Stepwise edits to a minibinder against a putative epoxide hydrolase

The target is a putative epoxide hydrolase from Sphingobium.

Target sequence: MTPERLVVATELLDIALDAWGDPSGPPVLLLHGFPFDPRSFDAAAALLAQAGMRVLVPWLRGFGPTRFRDAETMRSGQQTAIADDARALLDAMGIDRALVAGFDWGGRAACIMGALWPERVRGVLVVGGYLVQDLSDPTRPVPAATEHMIWHQYFLSSERGRRALAEAPRDICLHLRRQWSPGLVDEALFDRTAPAFDNPDFAAVSWHSYAHRIGAAPGDPRYAALDAALLPPPPVPVPAIVLTRGGGMMGGMRAAGQFPALVREWPVEDTGHDPAAEKPQAFAEALLALARAAP

Starting binder sequence: LEFERFEKNEEYDIWKVRGPDGRLNSVLQVRLRGDVLNVDVYYFYPRGYDLDEVEREIVRRMAEEFGVPEERVRLKDKYGRKFRRR

Co-folded model of the target and the binder:
Amino acid sequence: MTPERLVVATELLDIALDAWGDPSGPPVLLLHGFPFDPRSFDAAAALLAQAGMRVLVPWLRGFGPTRFRDAETMRSGQQTAIADDARALLDAMGIDRALVAGFDWGGRAACIMGALWPERVRGVLVVGGYLVQDLSDPTRPVPAATEHMIWHQYFLSSERGRRALAEAPRDICLHLRRQWSPGLVDEALFDRTAPAFDNPDFAAVSWHSYAHRIGAAPGDPRYAALDAALLPPPPVPVPAIVLTRGGGMMGGMRAAGQFPALVREWPVEDTGHDPAAEKPQAFAEALLALARAAP
Amino acid sequence: LEFERFEKNEEYDIWKVRGPDGRLNSVLQVRLRGDVLNVDVYYFYPRGYDLDEVEREIVRRMAEEFGVPEERVRLKDKYGRKFRRR
């Protein structure tokens, strides 16, 4: 099965996406993270489409062919910007309600969508757990071992990190992929993904994502109301499946009680940061189970 | 509806509006420009509410809070649900 390439205009972006399956099928939005792209979902999207779903896999802002429509729009990577892009995509496509799944940046966006717009979200499937960032005090230190684990947030929010993303993105991005999925990186897949880092806004969006996360840069005022709605981080009241994975930085993390309609914690063995690519059959099966539990 | 000012600074004046069940119905971004009070409304959980009634309560409370006549309050639904469609 081969996807159709679409470009969908929203207020801020021309969003490029791969669309799989029958346009009349139940819609599923698959959201990748940093430093990934829709290639993470190719195998899973094919399986979901064969099962009758309409699968939409966008490049997030700053990735691949997705473009800002206006040079003056702030190149924000904050969590609410990513989630609002996904909401705007559903609006532009005339989709009232969708299943939303993701990991990393995309998983965070999926949680936000389920929490803030439950009437637009049929259910969420997220990797690792509840991912909404509590930005009430973003400069508050965490334990030293955690600070070491998230070193990339400090590096990528610096001028040196911004230049690494702009001038040699493949080097830093491959290093991080290897750190997060030790022994599991498919380098042929990475080679197909890496052109997405050539987007003219990749470095700026990525820099801001991490600088905002650690309190080093302000958010785009456009999202002030959404930022306020996430303080304190709200529960996700829609049906949810949480994929739990062994190892890696995000392994074992979840916020108990933030998924009051949790369908299942779904273990997927021998996976790292990108379970959709690493175990596509299991990812697709979990999402189909969510679809059956979330009419 | 319960209204709570969440944050006020030079860039924005943000209010949270909760329904009787405690769920967040909307967030308001409020700005006074001259004698007109602009209220951007972000609806997050509008189902189960009469939005005309919610709009009237927002207008009344914001007019009272900012000391302006109700006819000087301009609402805009930021997610495309027009308060004054047609």
């Amino acid at each position: 099965m081969t996807p159709e390439r679409l470009v969908v205009a929203t207020e801020l972006l021309d969003i490029a996406l791969d669309a799989w399956g029958d346009p009349s099928g139940p819609p599923v939005l698959l959201l990748h993270g940093f430093p990934f792209d829709p290639r993470s979902f190719d195998a899973a999207a094919a399986l979901l489409a064969q099962a009758g779903m309409r699968v939409l896999v966008p490049w997030l802002r700053g990735f691949g062919p997705t473009r800002f429509r206006d040079a003056e729009t702030m190149r924000s990577g904050q969590q609410t910007a990513i989630a609002d892009d996904a909401r705007a995509l559903l609006d532009a496509m005339g989709i009232d309600r969708a299943l939303v799944a993701g990991f990393d940046w995309g998983g965070r966006a999926a949680c936000i969508m389920g929490a803030l717009w439950p009437e637009r979200v049929r259910g969420v499937l997220v990797v690792g757990g509840y991912l909404v960032q509590d930005l009430s005090d973003p400069t508050r230190p965490v334990p030293a071992a955690t600070e070491h684990m998230i070193w990339h947030q400090y590096f990528l929010s610096s001028e040196r990190g911004r230049r690494a993303l702009a001038e040699a993105p493949r080097d830093i991005c491959l290093h991080l992929r290897r750190q997060w999925s030790p022994g599991l990186v498919d380098e042929a897949l990475f080679d197909r993904t890496a052109p997405a880092f050539d987007n003219p806004d990749f470095a700026a969006v990525s820099w801001h994502s991490y600088a905002h996360r650690i309190g080093a840069a302000p958010g785009d005022p456009r999202y002030a109301a959404l930022d306020a709605a996430l303080l304190p981080p709200p529960p996700v009241p829609v049906p949810a499946i949480v994929l739990t994975r062994g190892g890696g930085m995000m392994g074992g993390m979840r916020a108990a009680g933030q998924f009051p309609a949790l369908v299942r914690e779904w273990p997927v063995e021998d996976t790292g940061h990108d379970p959709a690519a690493e175990k596509p059959q299991a990812f697709a099966e979990a999402l189909l189970a969510l679809a059956r539990a979330a009419p | 509806l319960e209204f709570e000012r969440f944050e006020k600074n030079e860039e924005y004046d943000i209010w949270k509006v909760r329904g009787p069940d405690g769920r967040l119905n909307s967030v308001l971004q409020v700005r006074l420009r001259g004698d007109v009070l602009n209220v951007d409304v972000y609806y997050f959980y509008p189902r189960g509410y009469d939005l005309d009634e919610v709009e009237r309560e927002i207008v009344r409370r914001m007019a009272e809070e900012f000391g302006v006549p109700e006819e000087r309050v301009r609402l805009k639904d930021k997610y495309g649900r027009k308060f004054r469609r047609r």

All structures and effects on binding described here are computed, and none is measured.

Step 1 puts tyrosine in place of binder Phe6, leucine in place of Tyr43 and glutamine in place of Phe44, a combination predicted to be detrimental to binding. Phe44, on a loop, lies against target Leu116, Trp117, Leu226 and Ala229, a hydrophobic patch that polar glutamine only grazes and probably suits poorly. Tyr6 keeps target Ala228 but loses Leu231, and neither residue at position 43 makes a lasting contact. The starting design remains the reference, the design on which edits are made and against which they are judged.

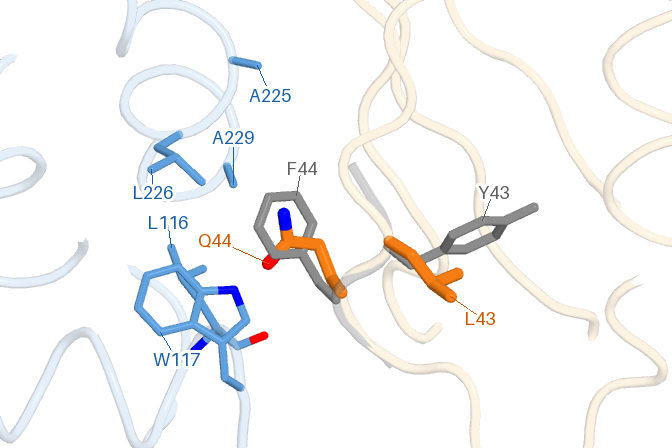
Glutamine in place of Phe44 and leucine in place of Tyr43, with target Leu116, Trp117 and Leu226; old side chains are gray, new ones orange and target residues blue. These views use one predicted model apiece and draw its polar contacts as dashes; only those that persist from model to model count as bonds in the text.

In step 2 the binder is altered by glutamine in place of Tyr42, glutamate in place of Tyr43 and tyrosine in place of Phe44. Its predicted grip is greatly loosened, and the edits are dropped. The variant cannot be placed reliably on the target. Removing the ring that rests on target Ala225 from position 42, or bringing a hydroxyl into the hydrophobic patch, may contribute.

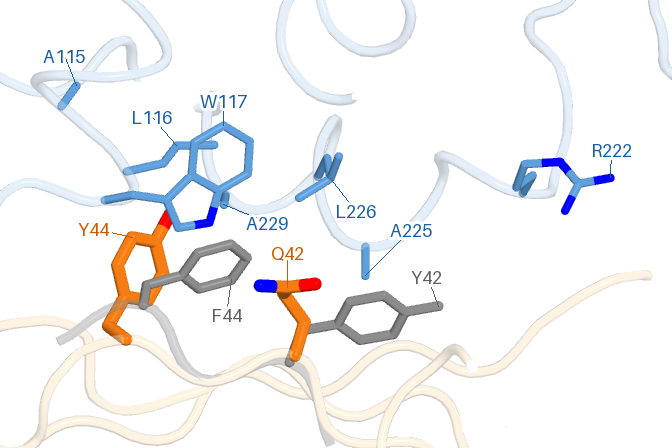
Tyrosine in place of Phe44 and glutamine in place of Tyr42, laid onto the earlier pose, with target Trp117, Ala225 and Leu226.

Given leucine in place of binder Phe6, tryptophan in place of Phe44 and asparagine in place of Tyr45, the step 3 variant is expected to fall far short of the reference. Again no dependable binding position emerges. All three original rings touch the target, Tyr45 at Pro118, so the loss cannot be assigned to one edit, although tryptophan may be too bulky for the patch. The reference stands.

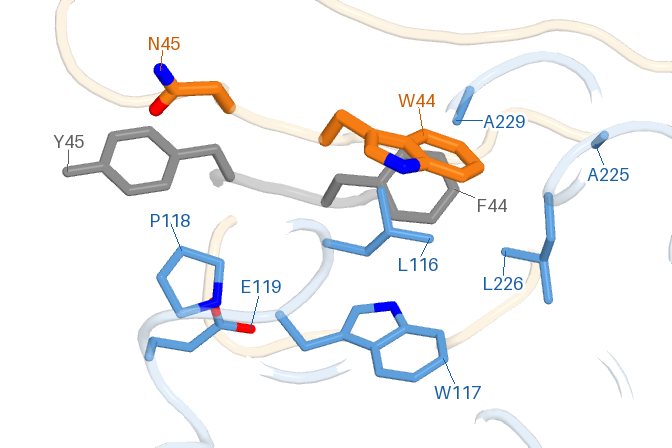
Tryptophan in place of Phe44 and asparagine in place of Tyr45, with target Leu116, Trp117 and Pro118.

Step 4 assesses leucine in place of binder Pro46, and predicted binding is stronger than that of the reference. Both residues only brush target Glu119, but neighbouring binder Tyr45 now settles against it. Because proline restricts the backbone, its removal may let the loop adjust. Leu46 is carried forward.

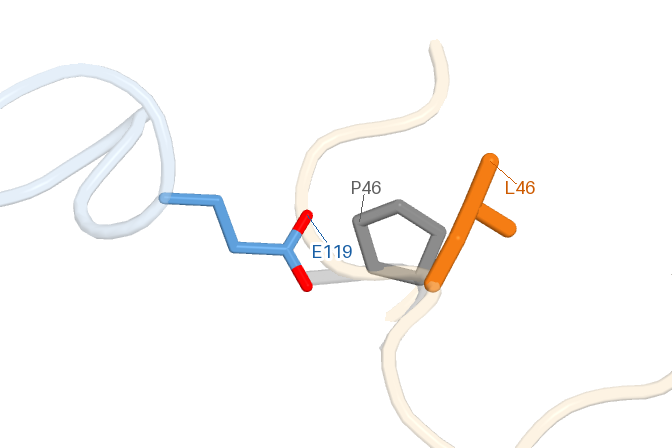
Leucine in place of Pro46, with target Glu119.

Once step 5 puts phenylalanine in place of binder Trp15, glutamate in place of Tyr45 and lysine in place of Arg47, the modelled interaction is strengthened. Positions 45 and 47 give up their contacts with target Pro118 and Glu119, position 15 has no steady contact either way, and binder Phe44 loses target Trp117. Binder Gln29 gains a hydrogen bond to the backbone of target Pro221, but the contacts overall do not explain the improvement. All three edits are kept.

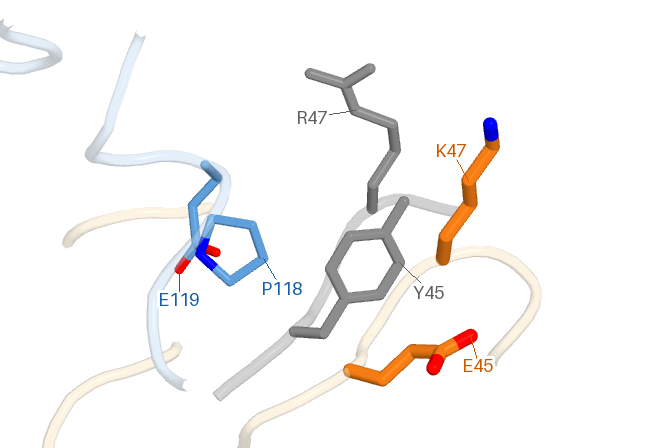
Glutamate in place of Tyr45 and lysine in place of Arg47, with target Pro118 and Glu119.

For step 6, with arginine in place of binder Glu2, alanine in place of Val27 and tryptophan in place of Val41, the computed interface is likely better than that of the reference. Of these strand positions only 27 steadily touches the target, where alanine keeps Ala225 and releases Ala229. Binder Ile14 now reaches target Ala225, and the backbones of binder Leu46 and Lys47 hydrogen-bond to target Glu119. The smaller side chain may let the sheet sit closer. This variant becomes the reference.

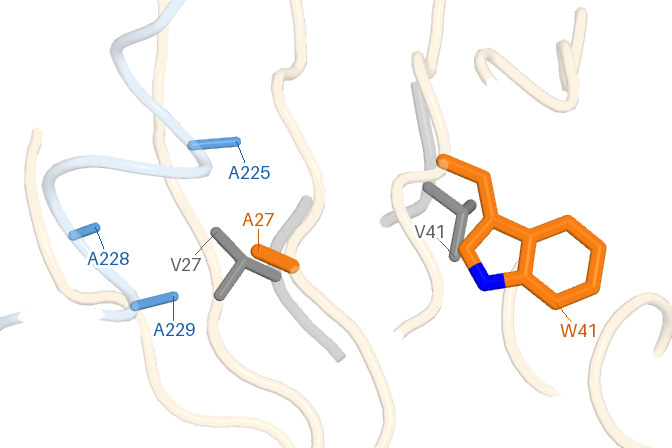
Alanine in place of Val27 and tryptophan in place of Val41, with target Ala225, Ala228 and Ala229.

In step 7, lysine in place of binder Gly19, tyrosine in place of Asn38 and proline in place of Tyr43 appear beneficial to predicted binding. Positions 19 and 38 make no lasting contact, and position 43 skims target Trp117 before and after, so the effect is probably indirect. Binder Arg23 gains a hydrogen bond to the backbone of target Ala115 and lies against Pro237, while binder Glu45 meets target Pro118. The three edits are carried forward.

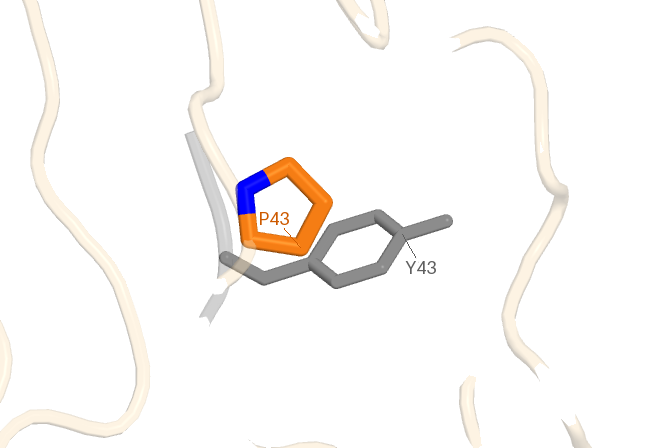
Proline in place of Tyr43, with no target residue near enough to be drawn.

In step 8 the binder is altered by phenylalanine in place of Tyr79. Its predicted grip stays about as it was. Either ring rests against target Arg87 and Trp117, suggesting that the hydroxyl adds little. The reference retains Tyr79.

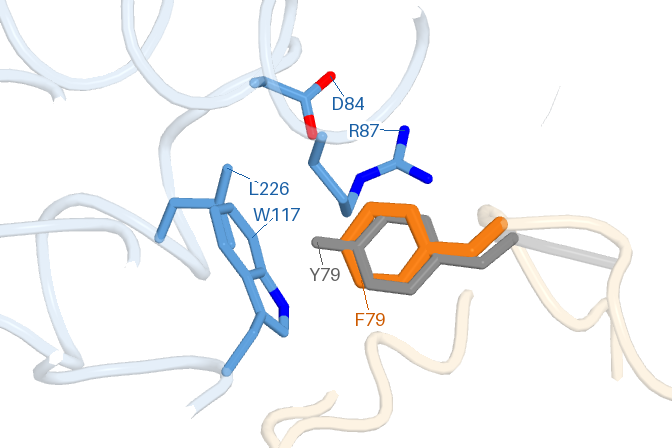
Phenylalanine in place of Tyr79, with target Arg87 and Trp117.

Given aspartate in place of binder Lys16, leucine in place of Arg23 and phenylalanine in place of Tyr79, the step 9 variant is expected to bind far more weakly than the reference. It has no reliable placement and is discarded. Since Phe79 alone is about neutral, the other two edits are the likely cause. Lys16 hydrogen-bonds to the target backbone at Ala228 and Leu231, as Arg23 does at Ala115, and neither aspartate nor leucine offers a side-chain donor for a backbone carbonyl.

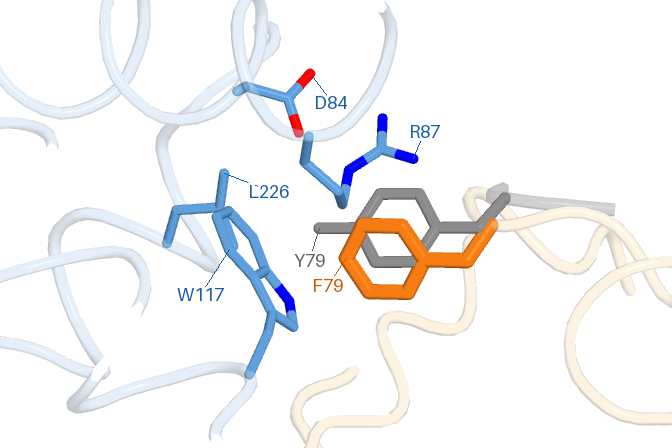
Phenylalanine in place of Tyr79 in this variant, with target Asp84, Arg87 and Trp117.

Step 10 assesses tryptophan in place of binder Leu24, tyrosine in place of Glu45 and asparagine in place of Arg84, and modelled binding is weaker than that of the reference. The binder shifts, with position 24 leaving target Ala229 for the proline run from Pro232 to Pro235. Tyr45 leaves target Pro118 for Pro234 and the backbone of Ala115, and Asn84 removes a positive charge near target Arg120. These changes apparently fail to repay the lost bonds from binder Lys16 to target Ala228 and from binder Arg23 to target Ala115. The edits are dropped.

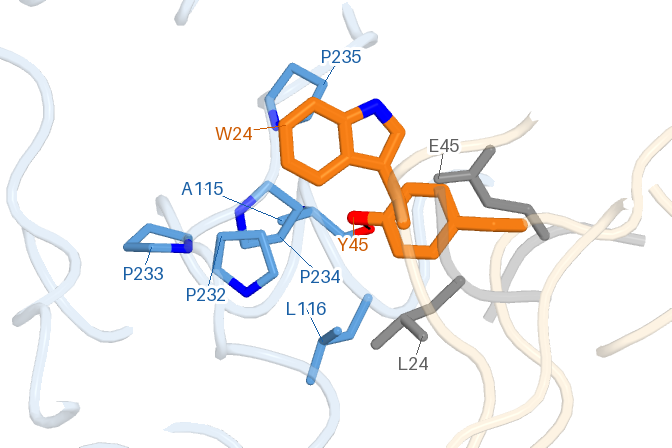
Tyrosine in place of Glu45 and tryptophan in place of Leu24, with the old binder laid onto the new pose beside target Ala115 and Pro232 to Pro235.

Once step 11 puts proline in place of binder Glu45, serine in place of Leu46 and phenylalanine in place of Arg81, the predicted interaction is severely undermined. Ser46 keeps the backbone bond to target Glu119, but Pro45 loses target Pro118, and binder Arg23 loses its hydrogen bond. Proline may distort the loop, outweighing any relief from removing the charge of Arg81 beside target Arg120. The reference is unchanged.

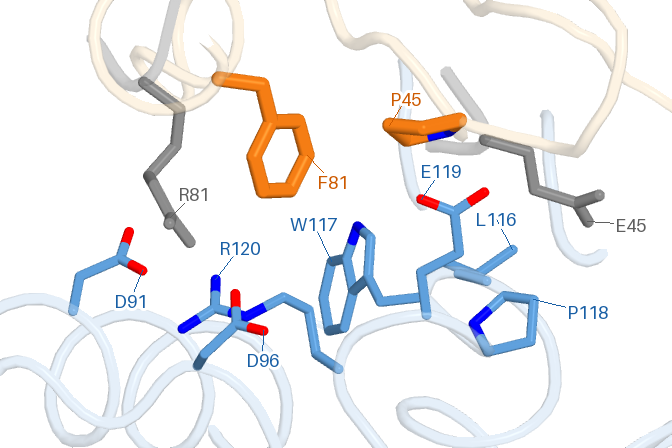
Phenylalanine in place of Arg81 and proline in place of Glu45, with target Pro118, Glu119 and Arg120.

For step 12, with leucine in place of both binder Gln29 and Glu45 and proline in place of Leu46, the computed interface is likely far worse than that of the reference. The Leu29 side chain cannot hydrogen-bond to target Pro221, and Leu45 leaves target Pro118. Pro46 loses the bond to target Glu119, plausibly because proline has no backbone amide hydrogen. Binder Arg23 also disengages, and Phe44 loses target Trp117. None of the edits is kept.

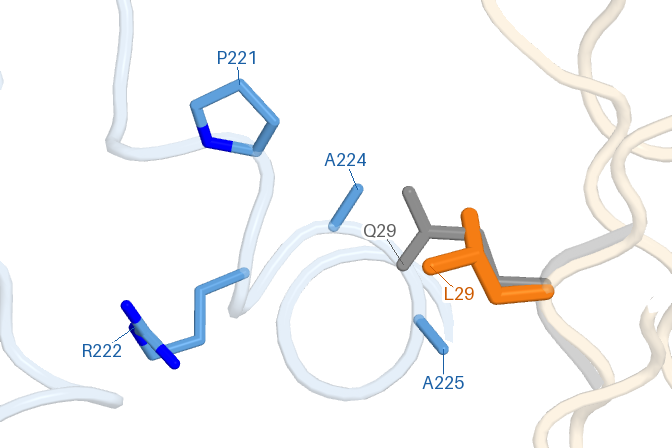
Leucine in place of Gln29, with target Pro221, Arg222, Ala224 and Ala225.

In step 13, valine in place of binder Ala27, tyrosine in place of Pro43 and arginine in place of Lys47 appear highly detrimental to predicted binding. All three restore starting residues. Val27 regains target Ala229 and Arg47 adds contact with target Glu119, but binder Ile14 loses target Ala225, binder Glu45 loses target Pro118, and the Arg23 hydrogen bond breaks. Ala27 and Pro43 may therefore help seat other residues, though neither is tested alone. The reference stands.

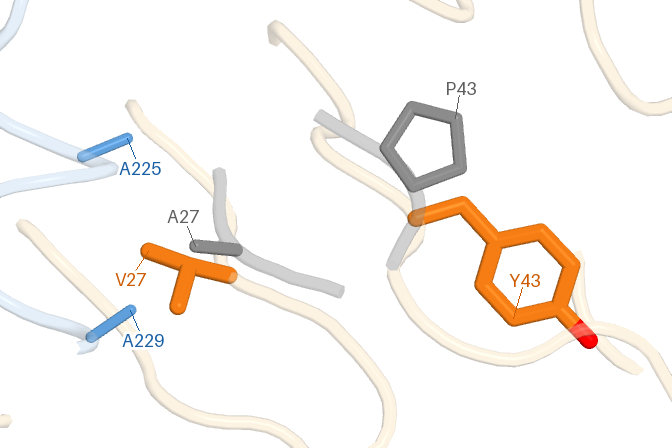
Valine in place of Ala27 and tyrosine in place of Pro43, with target Ala225 and Ala229.

In step 14 the binder is altered by methionine in place of Phe6, histidine in place of Phe44 and serine in place of Glu45. Its modelled grip is much loosened, and the edits are dropped. His44 forms hydrogen bonds to target Leu116 and Trp117, as Ser45 does to target Glu119. However, His44 no longer covers target Leu226 and Ala229, Met6 misses target Leu231, and binder Lys16 and Arg23 lose their bonds to target Ala228 and Ala115. The new polar contacts seem a poor exchange.

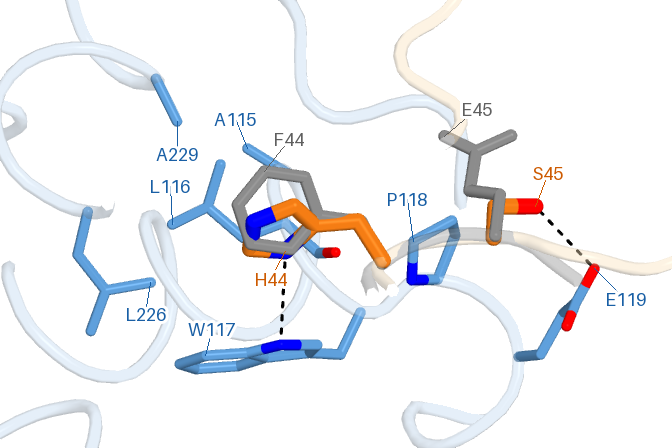
Histidine in place of Phe44 and serine in place of Glu45, with target Leu116, Trp117, Glu119 and Leu226.

Given tyrosine in place of binder Arg23, asparagine in place of Leu46 and isoleucine in place of Arg84, the step 15 variant is expected to fall short of the reference. Tyr23 lies on target Pro235 and Pro237 but lacks the bond to Ala115. Asn46 keeps the backbone bond to target Glu119, and Ile84 removes a like charge near target Arg120. The missing bond may contribute, as may lost packing of binder Lys16 and Phe44 against target Ala228 and Trp117, respectively. The edits are not kept.

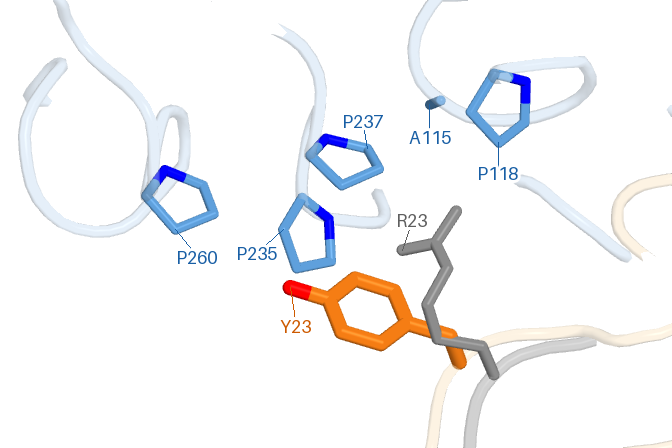
Tyrosine in place of Arg23, with target Ala115, Pro235 and Pro237.

The best design overall comes from step 7, carries the edits of steps 4 to 7, and is predicted to bind far better than the start, with a confidently modelled interface.

Final binder sequence: LRFERFEKNEEYDIFKVRKPDGRLNSALQVRLRGDVLYVDWYPFELKGYDLDEVEREIVRRMAEEFGVPEERVRLKDKYGRKFRRR

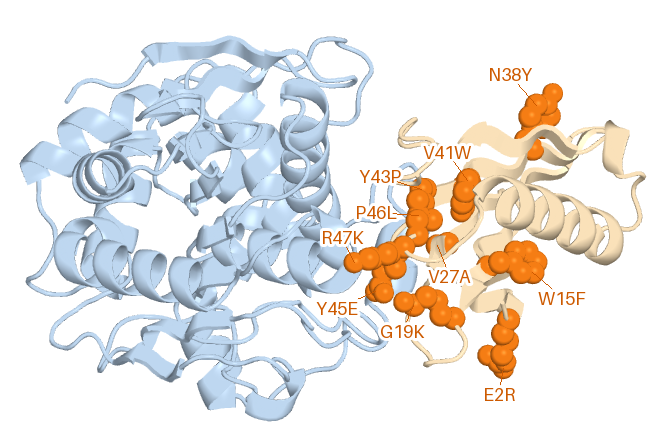
The final complex, with the target pale blue, the binder pale orange and side chains that differ from the start as orange spheres.

The predictions favor a binder that covers the target's helical surfaces around Trp117 and from Ala224 to Ala229 with largely nonpolar side chains. Binder Phe44 spans the two, supported by rings at 6, 12, 42 and 79, aliphatic Ile14 and Leu24, and probably a small residue at 27. Tyrosine and phenylalanine serve about equally at 79. Around this core they favor long hydrogen-bond donors that reach the target backbone, namely Lys16, Arg23 and Gln29, and a loop following Pro43 whose backbone at 46 and 47 meets target Glu119.

They disfavor proline at binder position 46 and, on the evidence of combined edits only, proline at 45, replacement of Phe6 or Phe44, tryptophan at 24 and removal of those donors. Variants that remove a positive charge near target Arg120 show no predicted gain, though accompanying edits may mask one.